# Antibody variants against a gamma-butyrobetaine hydroxylase-like domain

The target was the gamma-butyrobetaine hydroxylase-like N-terminal domain-containing protein from Actinomycetota.

Target (residues unprefixed): MSPSASERQPDVTDITIERATMELRLEFDDGLSGTIGLTELRLNCPCATCRAARQAGRAPWPTSNSQQTLELTDASLVGAWGLGITWNDGHATGIYPFASLHDWIRLGRPGFTPDSGLGN

Starting Fv (chains prefixed H: and L:, each numbered sequentially): VH: QVQLVQSGAEVKKPGSSVKVSCKASGYDFFISSDSWVRQAPGQGLEYLGIIFYLNGKTNYNEKFKGRVTITADKSTSTAYMELSSLRSEDTAVYYCARRERRIISDEEDTFVWGQGTMVTVSS VL: DVVMTQSPLSLPVTLGQPASISCRSSQSLVKGDGRIKLYWFQQRPGQSPRRLIYEGSNRDSGVPDRFSGSGSGTDFTLKISRVEAEDVGVYYCMQHLKATWTFGQGTKLEIK

Computed backbone of the complex, before any changes:
Amino acid sequence: MSPSASERQPDVTDITIERATMELRLEFDDGLSGTIGLTELRLNCPCATCRAARQAGRAPWPTSNSQQTLELTDASLVGAWGLGITWNDGHATGIYPFASLHDWIRLGRPGFTPDSGLGN
Amino acid sequence: QVQLVQSGAEVKKPGSSVKVSCKASGYDFFISSDSWVRQAPGQGLEYLGIIFYLNGKTNYNEKFKGRVTITADKSTSTAYMELSSLRSEDTAVYYCARRERRIISDEEDTFVWGQGTMVTVSS
Amino acid sequence: DVVMTQSPLSLPVTLGQPASISCRSSQSLVKGDGRIKLYWFQQRPGQSPRRLIYEGSNRDSGVPDRFSGSGSGTDFTLKISRVEAEDVGVYYCMQHLKATWTFGQGTKLEIK
Repeated sequence: MSPSASERQPDVTDITIERATMELRLEFDDGLSGTIGLTELRLNCPCATCRAARQAGRAPWPTSNSQQTLELTDASLVGAWGLGITWNDGHATGIYPFASLHDWIRLGRPGFTPDSGLGN
Repeated sequence: QVQLVQSGAEVKKPGSSVKVSCKASGYDFFISSDSWVRQAPGQGLEYLGIIFYLNGKTNYNEKFKGRVTITADKSTSTAYMELSSLRSEDTAVYYCARRERRIISDEEDTFVWGQGTMVTVSS
Repeated sequence: DVVMTQSPLSLPVTLGQPASISCRSSQSLVKGDGRIKLYWFQQRPGQSPRRLIYEGSNRDSGVPDRFSGSGSGTDFTLKISRVEAEDVGVYYCMQHLKATWTFGQGTKLEIK
């Protein structure tokens, strides 16, 4: 992402995953804060595989016929711009840009577009 | 457990600058911020500013904007606060305070203070 | 800026009795997600401050259960159900609604 595209975006000041409530909580320096459900994060994973599934009308999760409960197993920062998540279904390719998460909270729904480069 | 160790006491002349360091030991940081707070003798706590390690951004109390600079070296887990154009009323104990936590919040965050650095400004 | 006002500023208490400290903010400390950006700190004589309560009512690790925080909006209270000798010190409320912190003036708790 170019520096000019990110210069005006609010910066994340806090980021928390609550596994007990299945929520991602975010705070930004512009005063915006909110939560995103972990299931909604998984279903809206921006990676190419998940995007292709949604474009084909398929849910990206569950990835099999098993009735596996979704669990987040790991989370990490990707540079200064994104959040990487590992799920118990082995899926680990999703990187969520902070700008996209800000739009998501501000709009109350995923802010990705097909051509944004953030949802891929 | 995070522990914060600050640099030693300093005696400074008016018009000079002071740079206080605050070094963390313990675990690696995921989400961290360092704040600087001072306490003049017999007085309450006064916020100077903060640095967020995630994006390197700072925010300063407007009273001190232009005289205070907060920096951090993530590779050494050390934050620095520099106060310039010192005056006698800047005589105080200077504290760093660190908020630190993992992204997955099964554990409480930590919020710890350094031991304080006495800065005396006198002619 | 958010102004934080504590009362009382001096609080002499008989050992074993309850104590109550009020903190009022000039604007609501409740975020849109319901989280309360109000914090309580204790500073024992000669020591650095220590966090007692985060986000309005949550005790920090290692804080005895005789400490409790309550309130919402602009009015907050720290209570000590039974004061012990080790509780002597100055108590500060602090807001973290915005990146800039502001503290109350402090409440000095002393044993009568």

All structures and binding effects described here were predicted by computation, and none was measured.

1. H:S105N replaced a CDR-H3 serine whose backbone hydrogen-bonded to that of target I17. The swap was predicted to be neutral, so the starting design remained the current lead. The asparagine lost that bond and only grazed T16, and H:I31 came off L77, apparently at little cost.

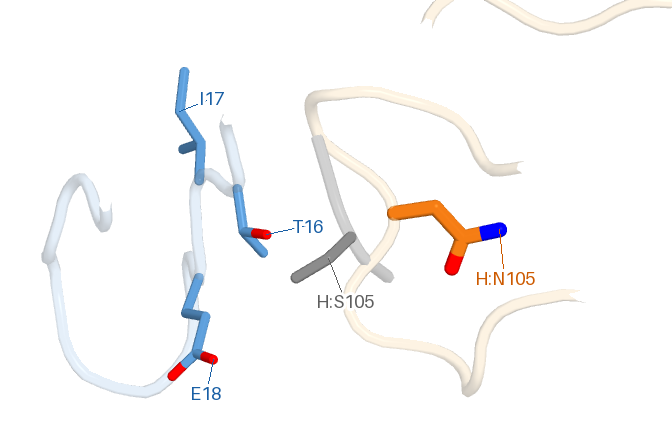
H:S105N beside target T16, I17 and E18, with the old side chain gray, the new one orange and target residues blue. These views use one predicted model apiece and draw its polar contacts as dashes; the text counts only contacts that most of the models share.

2. H:K57R exchanged a CDR-H2 lysine that lay against D11 and formed salt bridges with D11 and D29. Computed binding hardly moved. Arginine kept the D11 bridge, lost D29 and approached the like-charged R8, so its larger head group seemed to offer no net advantage.

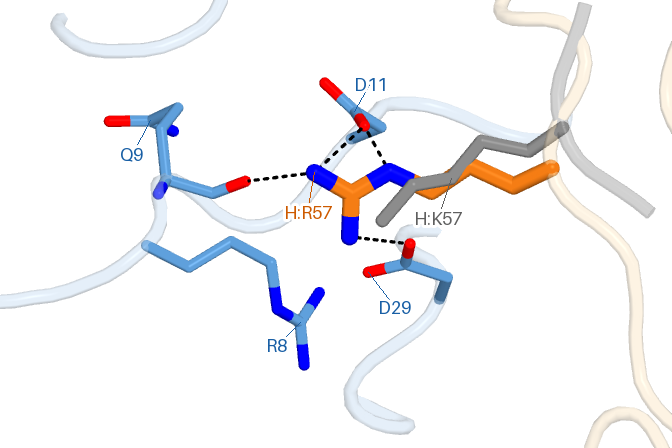
H:K57R with target R8, D11 and D29.

3. H:I103W/L:R35D altered both chains. H:I103 had paired backbones with I17 and nestled among I17, A75, S76, L77 and L83, while L:R35 bridged to E27 near R25. The modelled interaction got weaker. The mutant could not be placed reliably. Tryptophan may have overfilled the pocket, or E27 may have repelled the aspartate.

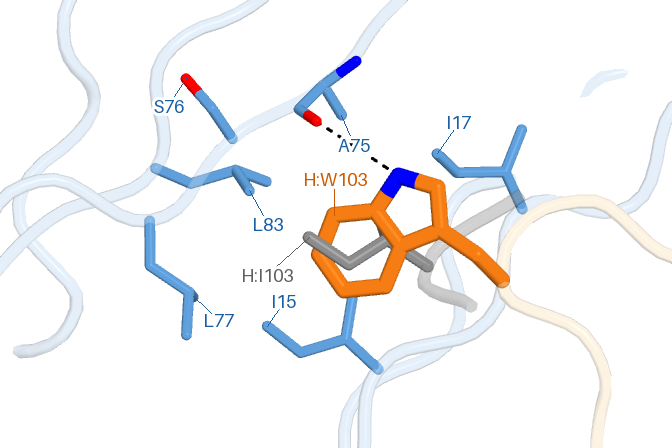
H:I103W among target I17, A75, L77 and L83.

4. H:R101P/H:S105D changed the serine paired with I17 and an arginine that bridged to D14 and hydrogen-bonded to T16 and the I15 backbone. This combination was predicted to be deleterious. No dependable structure emerged, but proline cannot supply the arginine's polar contacts and might also have distorted CDR-H3.

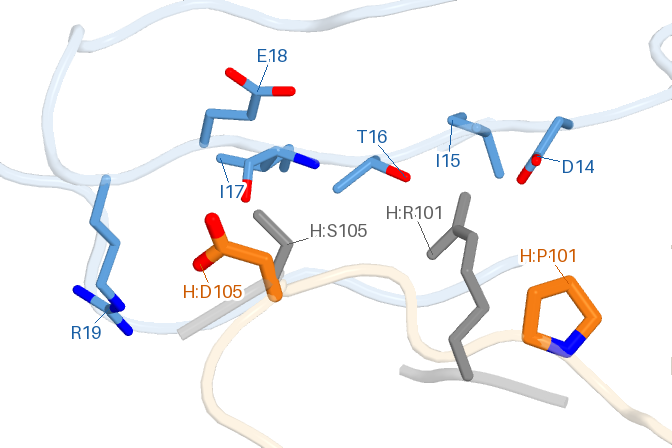
H:R101P/H:S105D along target residues D14 to R19.

5. H:I31V/H:I104R replaced two isoleucines, the first touching I15 and L77, the second R19, L72, D74 and A75. Computed binding went down. The binding geometry was uncertain. Valine may have fallen short of its nonpolar partners, or arginine may have brought unwelcome charge near R19.

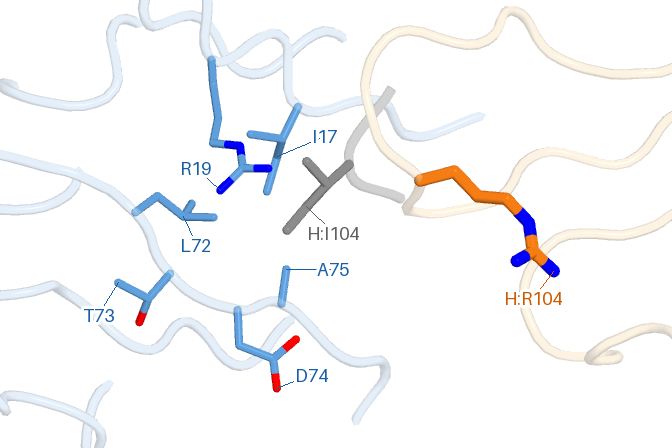
H:I104R, overlaid on the earlier design's pose, near target R19, L72, D74 and A75.

6. H:L54I/H:R101I changed a CDR-H2 leucine resting on V12, L77 and F98, along with the arginine at D14. The pair was predicted to be damaging. It gave no trustworthy contacts to inspect, though losing the arginine's charge and hydrogen bonds seemed a likelier cause than exchanging leucine for its isomer.

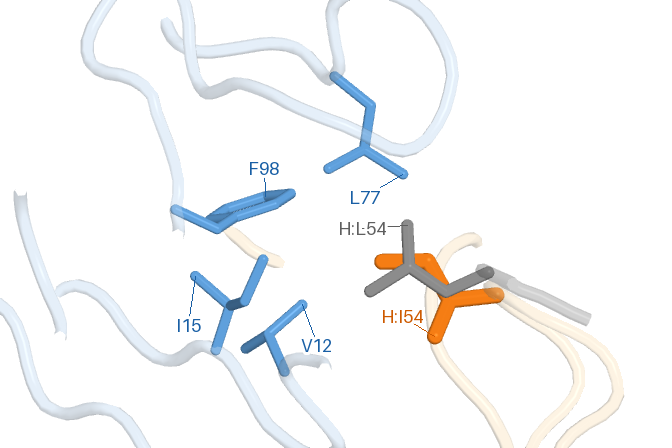
H:L54I with target V12, I15, L77 and F98.

7. H:R101K put lysine in place of the arginine engaging D14, I15 and T16. The modelled interaction got stronger, and this mutant became the current lead. Lysine kept the D14 bridge and T16 hydrogen bond but not the bond to I15. H:R99 now leaned on D14 and L:R35 gained a bridge to it, while H:L54 left V12. The smaller cation perhaps let its neighbours gather around the aspartate.

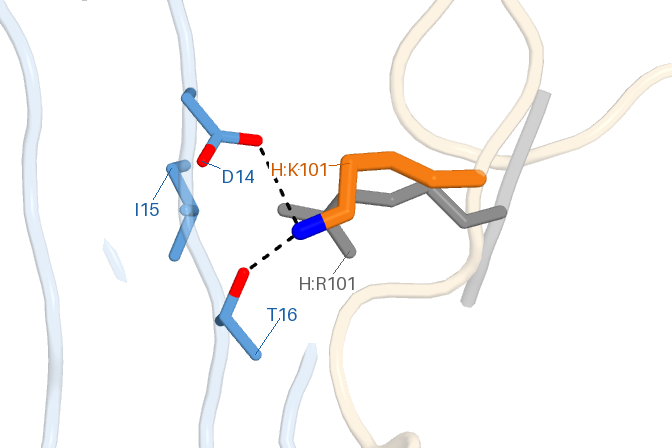
H:R101K beside target D14, I15 and T16.

8. H:L54Y/H:K57N replaced the leucine, now touching only L77, and the lysine bridged to D11. Predicted to be tolerated but no better, the pair was not kept. Tyrosine reached V12, L77, A80 and F98 and hydrogen-bonded to the V12 backbone, while asparagine hydrogen-bonded to D11. These gains may have been offset by the loss of the salt bridges from H:57 to D11 and from H:K101 to D14.

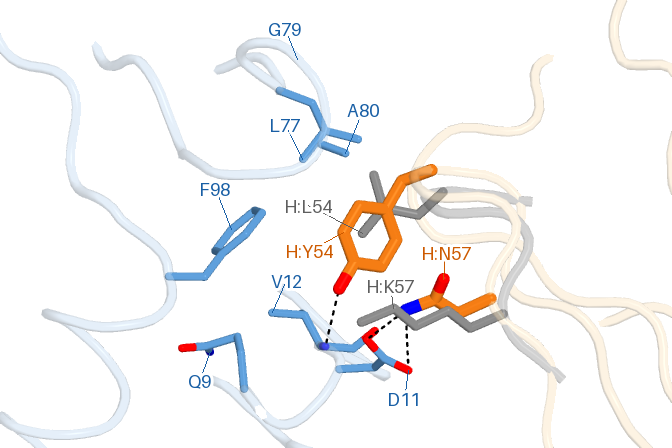
H:L54Y/H:K57N with target D11, V12, L77, A80 and F98.

9. H:I103F introduced an aromatic ring where isoleucine touched I17, S76 and L77 and bonded to the I17 backbone. Computed binding fell sharply. The complex had no well-defined arrangement. As suspected for tryptophan, the ring was probably too bulky to fit while the backbones stayed paired.

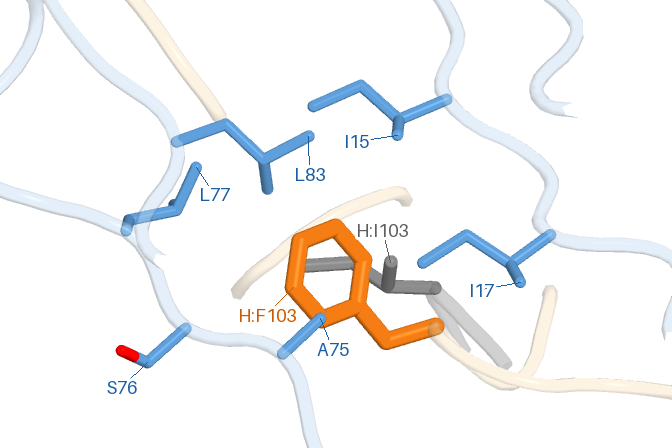
H:I103F among target I17, S76, L77 and L83.

10. H:R99L/H:K101Q changed both CDR-H3 residues that bridged to D14, the lysine also bonding to T16. The modelled interaction became much weaker. Although no reliable placement was found, the simplest reading was that D14 needed positive charge from this loop. The cost of each swap could not be separated.

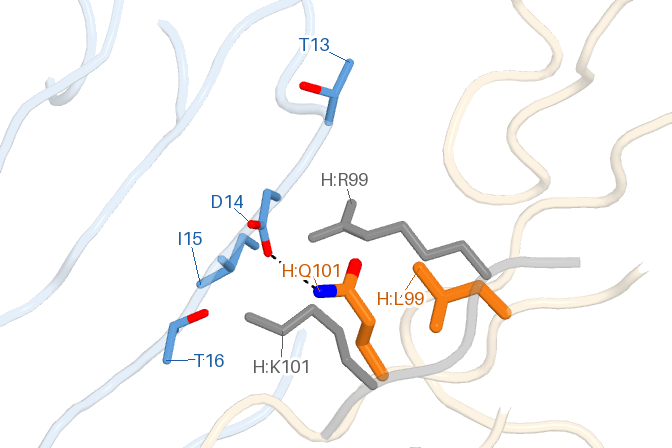
H:R99L/H:K101Q facing target residues T13 to T16.

11. H:N55E replaced a CDR-H2 asparagine lying against D11. The swap was predicted to be deleterious. Its contacts remained unresolved, but a carboxylate so near D11 would plausibly have been repelled.

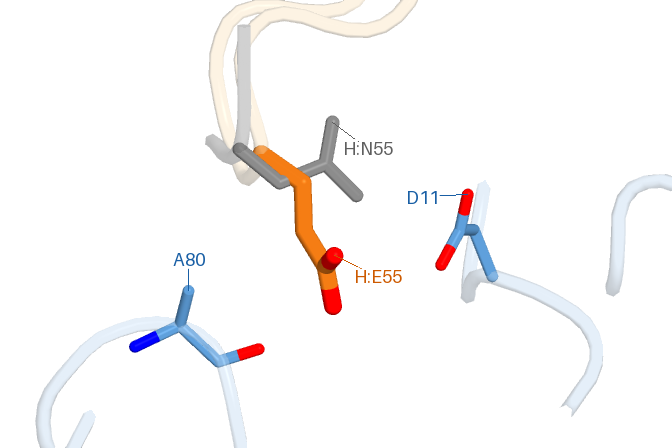
H:N55E with target D11 and A80.

12. H:L54I/H:E107G changed the leucine on L77 and a CDR-H3 glutamate with no lasting target contact. Computed binding went up, and both swaps joined H:R101K in the current lead. Isoleucine contacted V12, L77 and F98, while glycine just brushed T16, E18 and R25. H:N55 and H:K101 gained hydrogen bonds to the V12 and I15 backbones respectively, and H:I103 reached A75, although the extra D14 contacts of mutant 7 disappeared. A better nonpolar fit, a more flexible loop or less negative charge near E18 could each have contributed. The result also made H:R101I the more probable culprit in mutant 6.

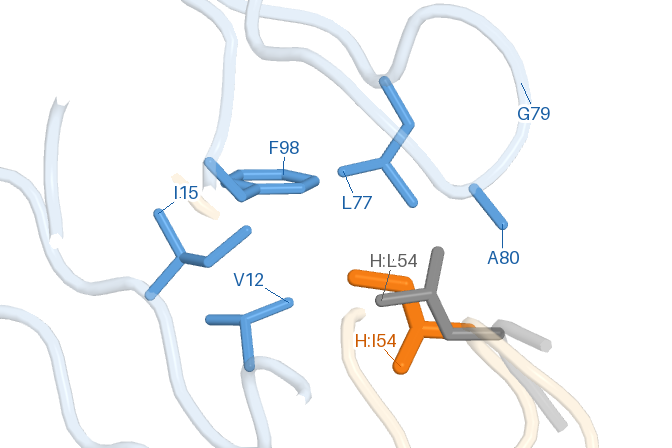
H:L54I beside target V12, L77, A80 and F98.

13. L:K31G removed a CDR-L1 side chain that hydrogen-bonded to the backbone of target G31. The swap was predicted to be advantageous and was carried forward. Glycine itself only skimmed S33, but the L:G32 backbone now bonded to S33, L:D33 settled against R25, and H:I54 added I15. Glycine's backbone freedom probably let CDR-L1 lie closer to the target.

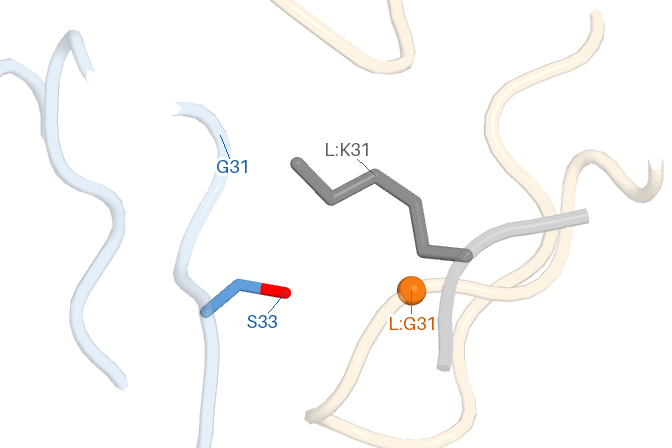
L:K31G near target G31 and S33.

14. L:D33M replaced an aspartate that bridged to R25, lay against target S33 and G34 and made backbone hydrogen bonds with S33, despite having E27 nearby. This was predicted to be severely damaging. Methionine still covered R25, S33 and G34 and reached T35, but the salt bridge and hydrogen bonds were gone. H:D106 also lost its bonds to the backbone of I17, R19 and A20. Nonpolar contact apparently could not substitute for this polar anchor.

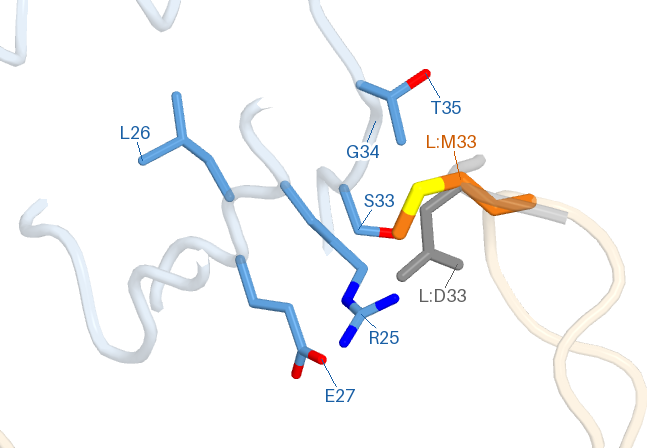
L:D33M with target R25, E27, S33, G34 and T35.

15. H:F30E/H:I103L changed a CDR-H1 phenylalanine that had no persistent target partner and the isoleucine touching I17, A75, S76 and L77. The modelled interaction strengthened, making this mutant the current lead. Leucine kept the I17 backbone bond and traded packing against I17 for I15 and L83, while glutamate scarcely met L77. L:K98 gained contact with target D30 and G31, whereas the H:D106 bond to I17 and the L:E55 bridge to R25 were lost. Leucine may have fitted the pocket better without aromatic bulk, but neither swap was tested alone.

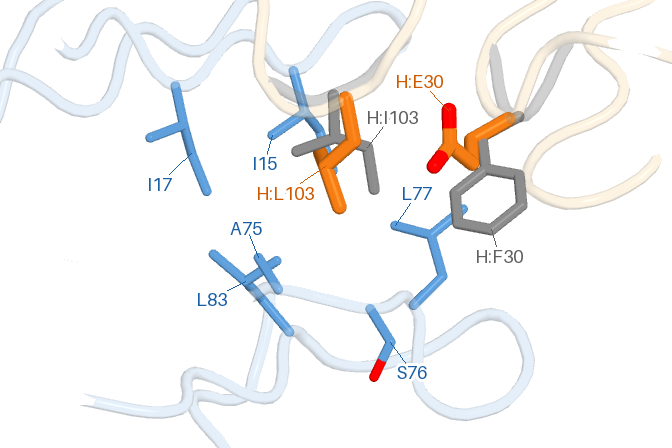
H:F30E/H:I103L with target I15, I17, L77 and L83.

The best design overall was H:F30E/H:L54I/H:R101K/H:I103L/H:E107G/L:K31G, with a confidently modelled interface and computed binding far above that of the starting Fv.

Its sequence: VH: QVQLVQSGAEVKKPGSSVKVSCKASGYDFEISSDSWVRQAPGQGLEYLGIIFYINGKTNYNEKFKGRVTITADKSTSTAYMELSSLRSEDTAVYYCARREKRLISDGEDTFVWGQGTMVTVSS VL: DVVMTQSPLSLPVTLGQPASISCRSSQSLVGGDGRIKLYWFQQRPGQSPRRLIYEGSNRDSGVPDRFSGSGSGTDFTLKISRVEAEDVGVYYCMQHLKATWTFGQGTKLEIK

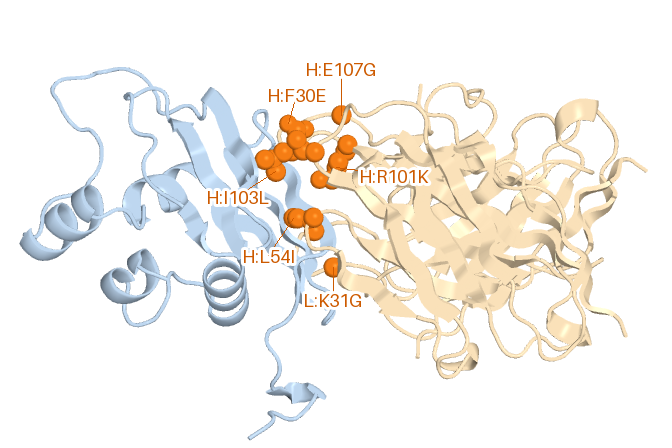
The whole final complex, with the target pale blue, the binder pale orange and side chains that differ from the start as orange spheres.

The predictions favored a CDR-H3 that paired its backbone with target I17 and presented aliphatic side chains, with H:L103 among I15, L77 and L83 and H:I104 near L72 and A75. They also favored positive charge facing D14 from H:99 and H:101, with lysine preferred over arginine at H:101. In CDR-H2, a hydrophobic H:54 suited the patch formed by V12, L77 and F98, and a neutral amide suited H:55, while H:57 was more forgiving. In CDR-L1, they preferred glycine at L:31 and an aspartate at L:33 to meet R25. They argued against aromatic rings at H:103, an acid at H:55, stripping the charges opposite D14, and exchanging L:D33 for a nonpolar side chain.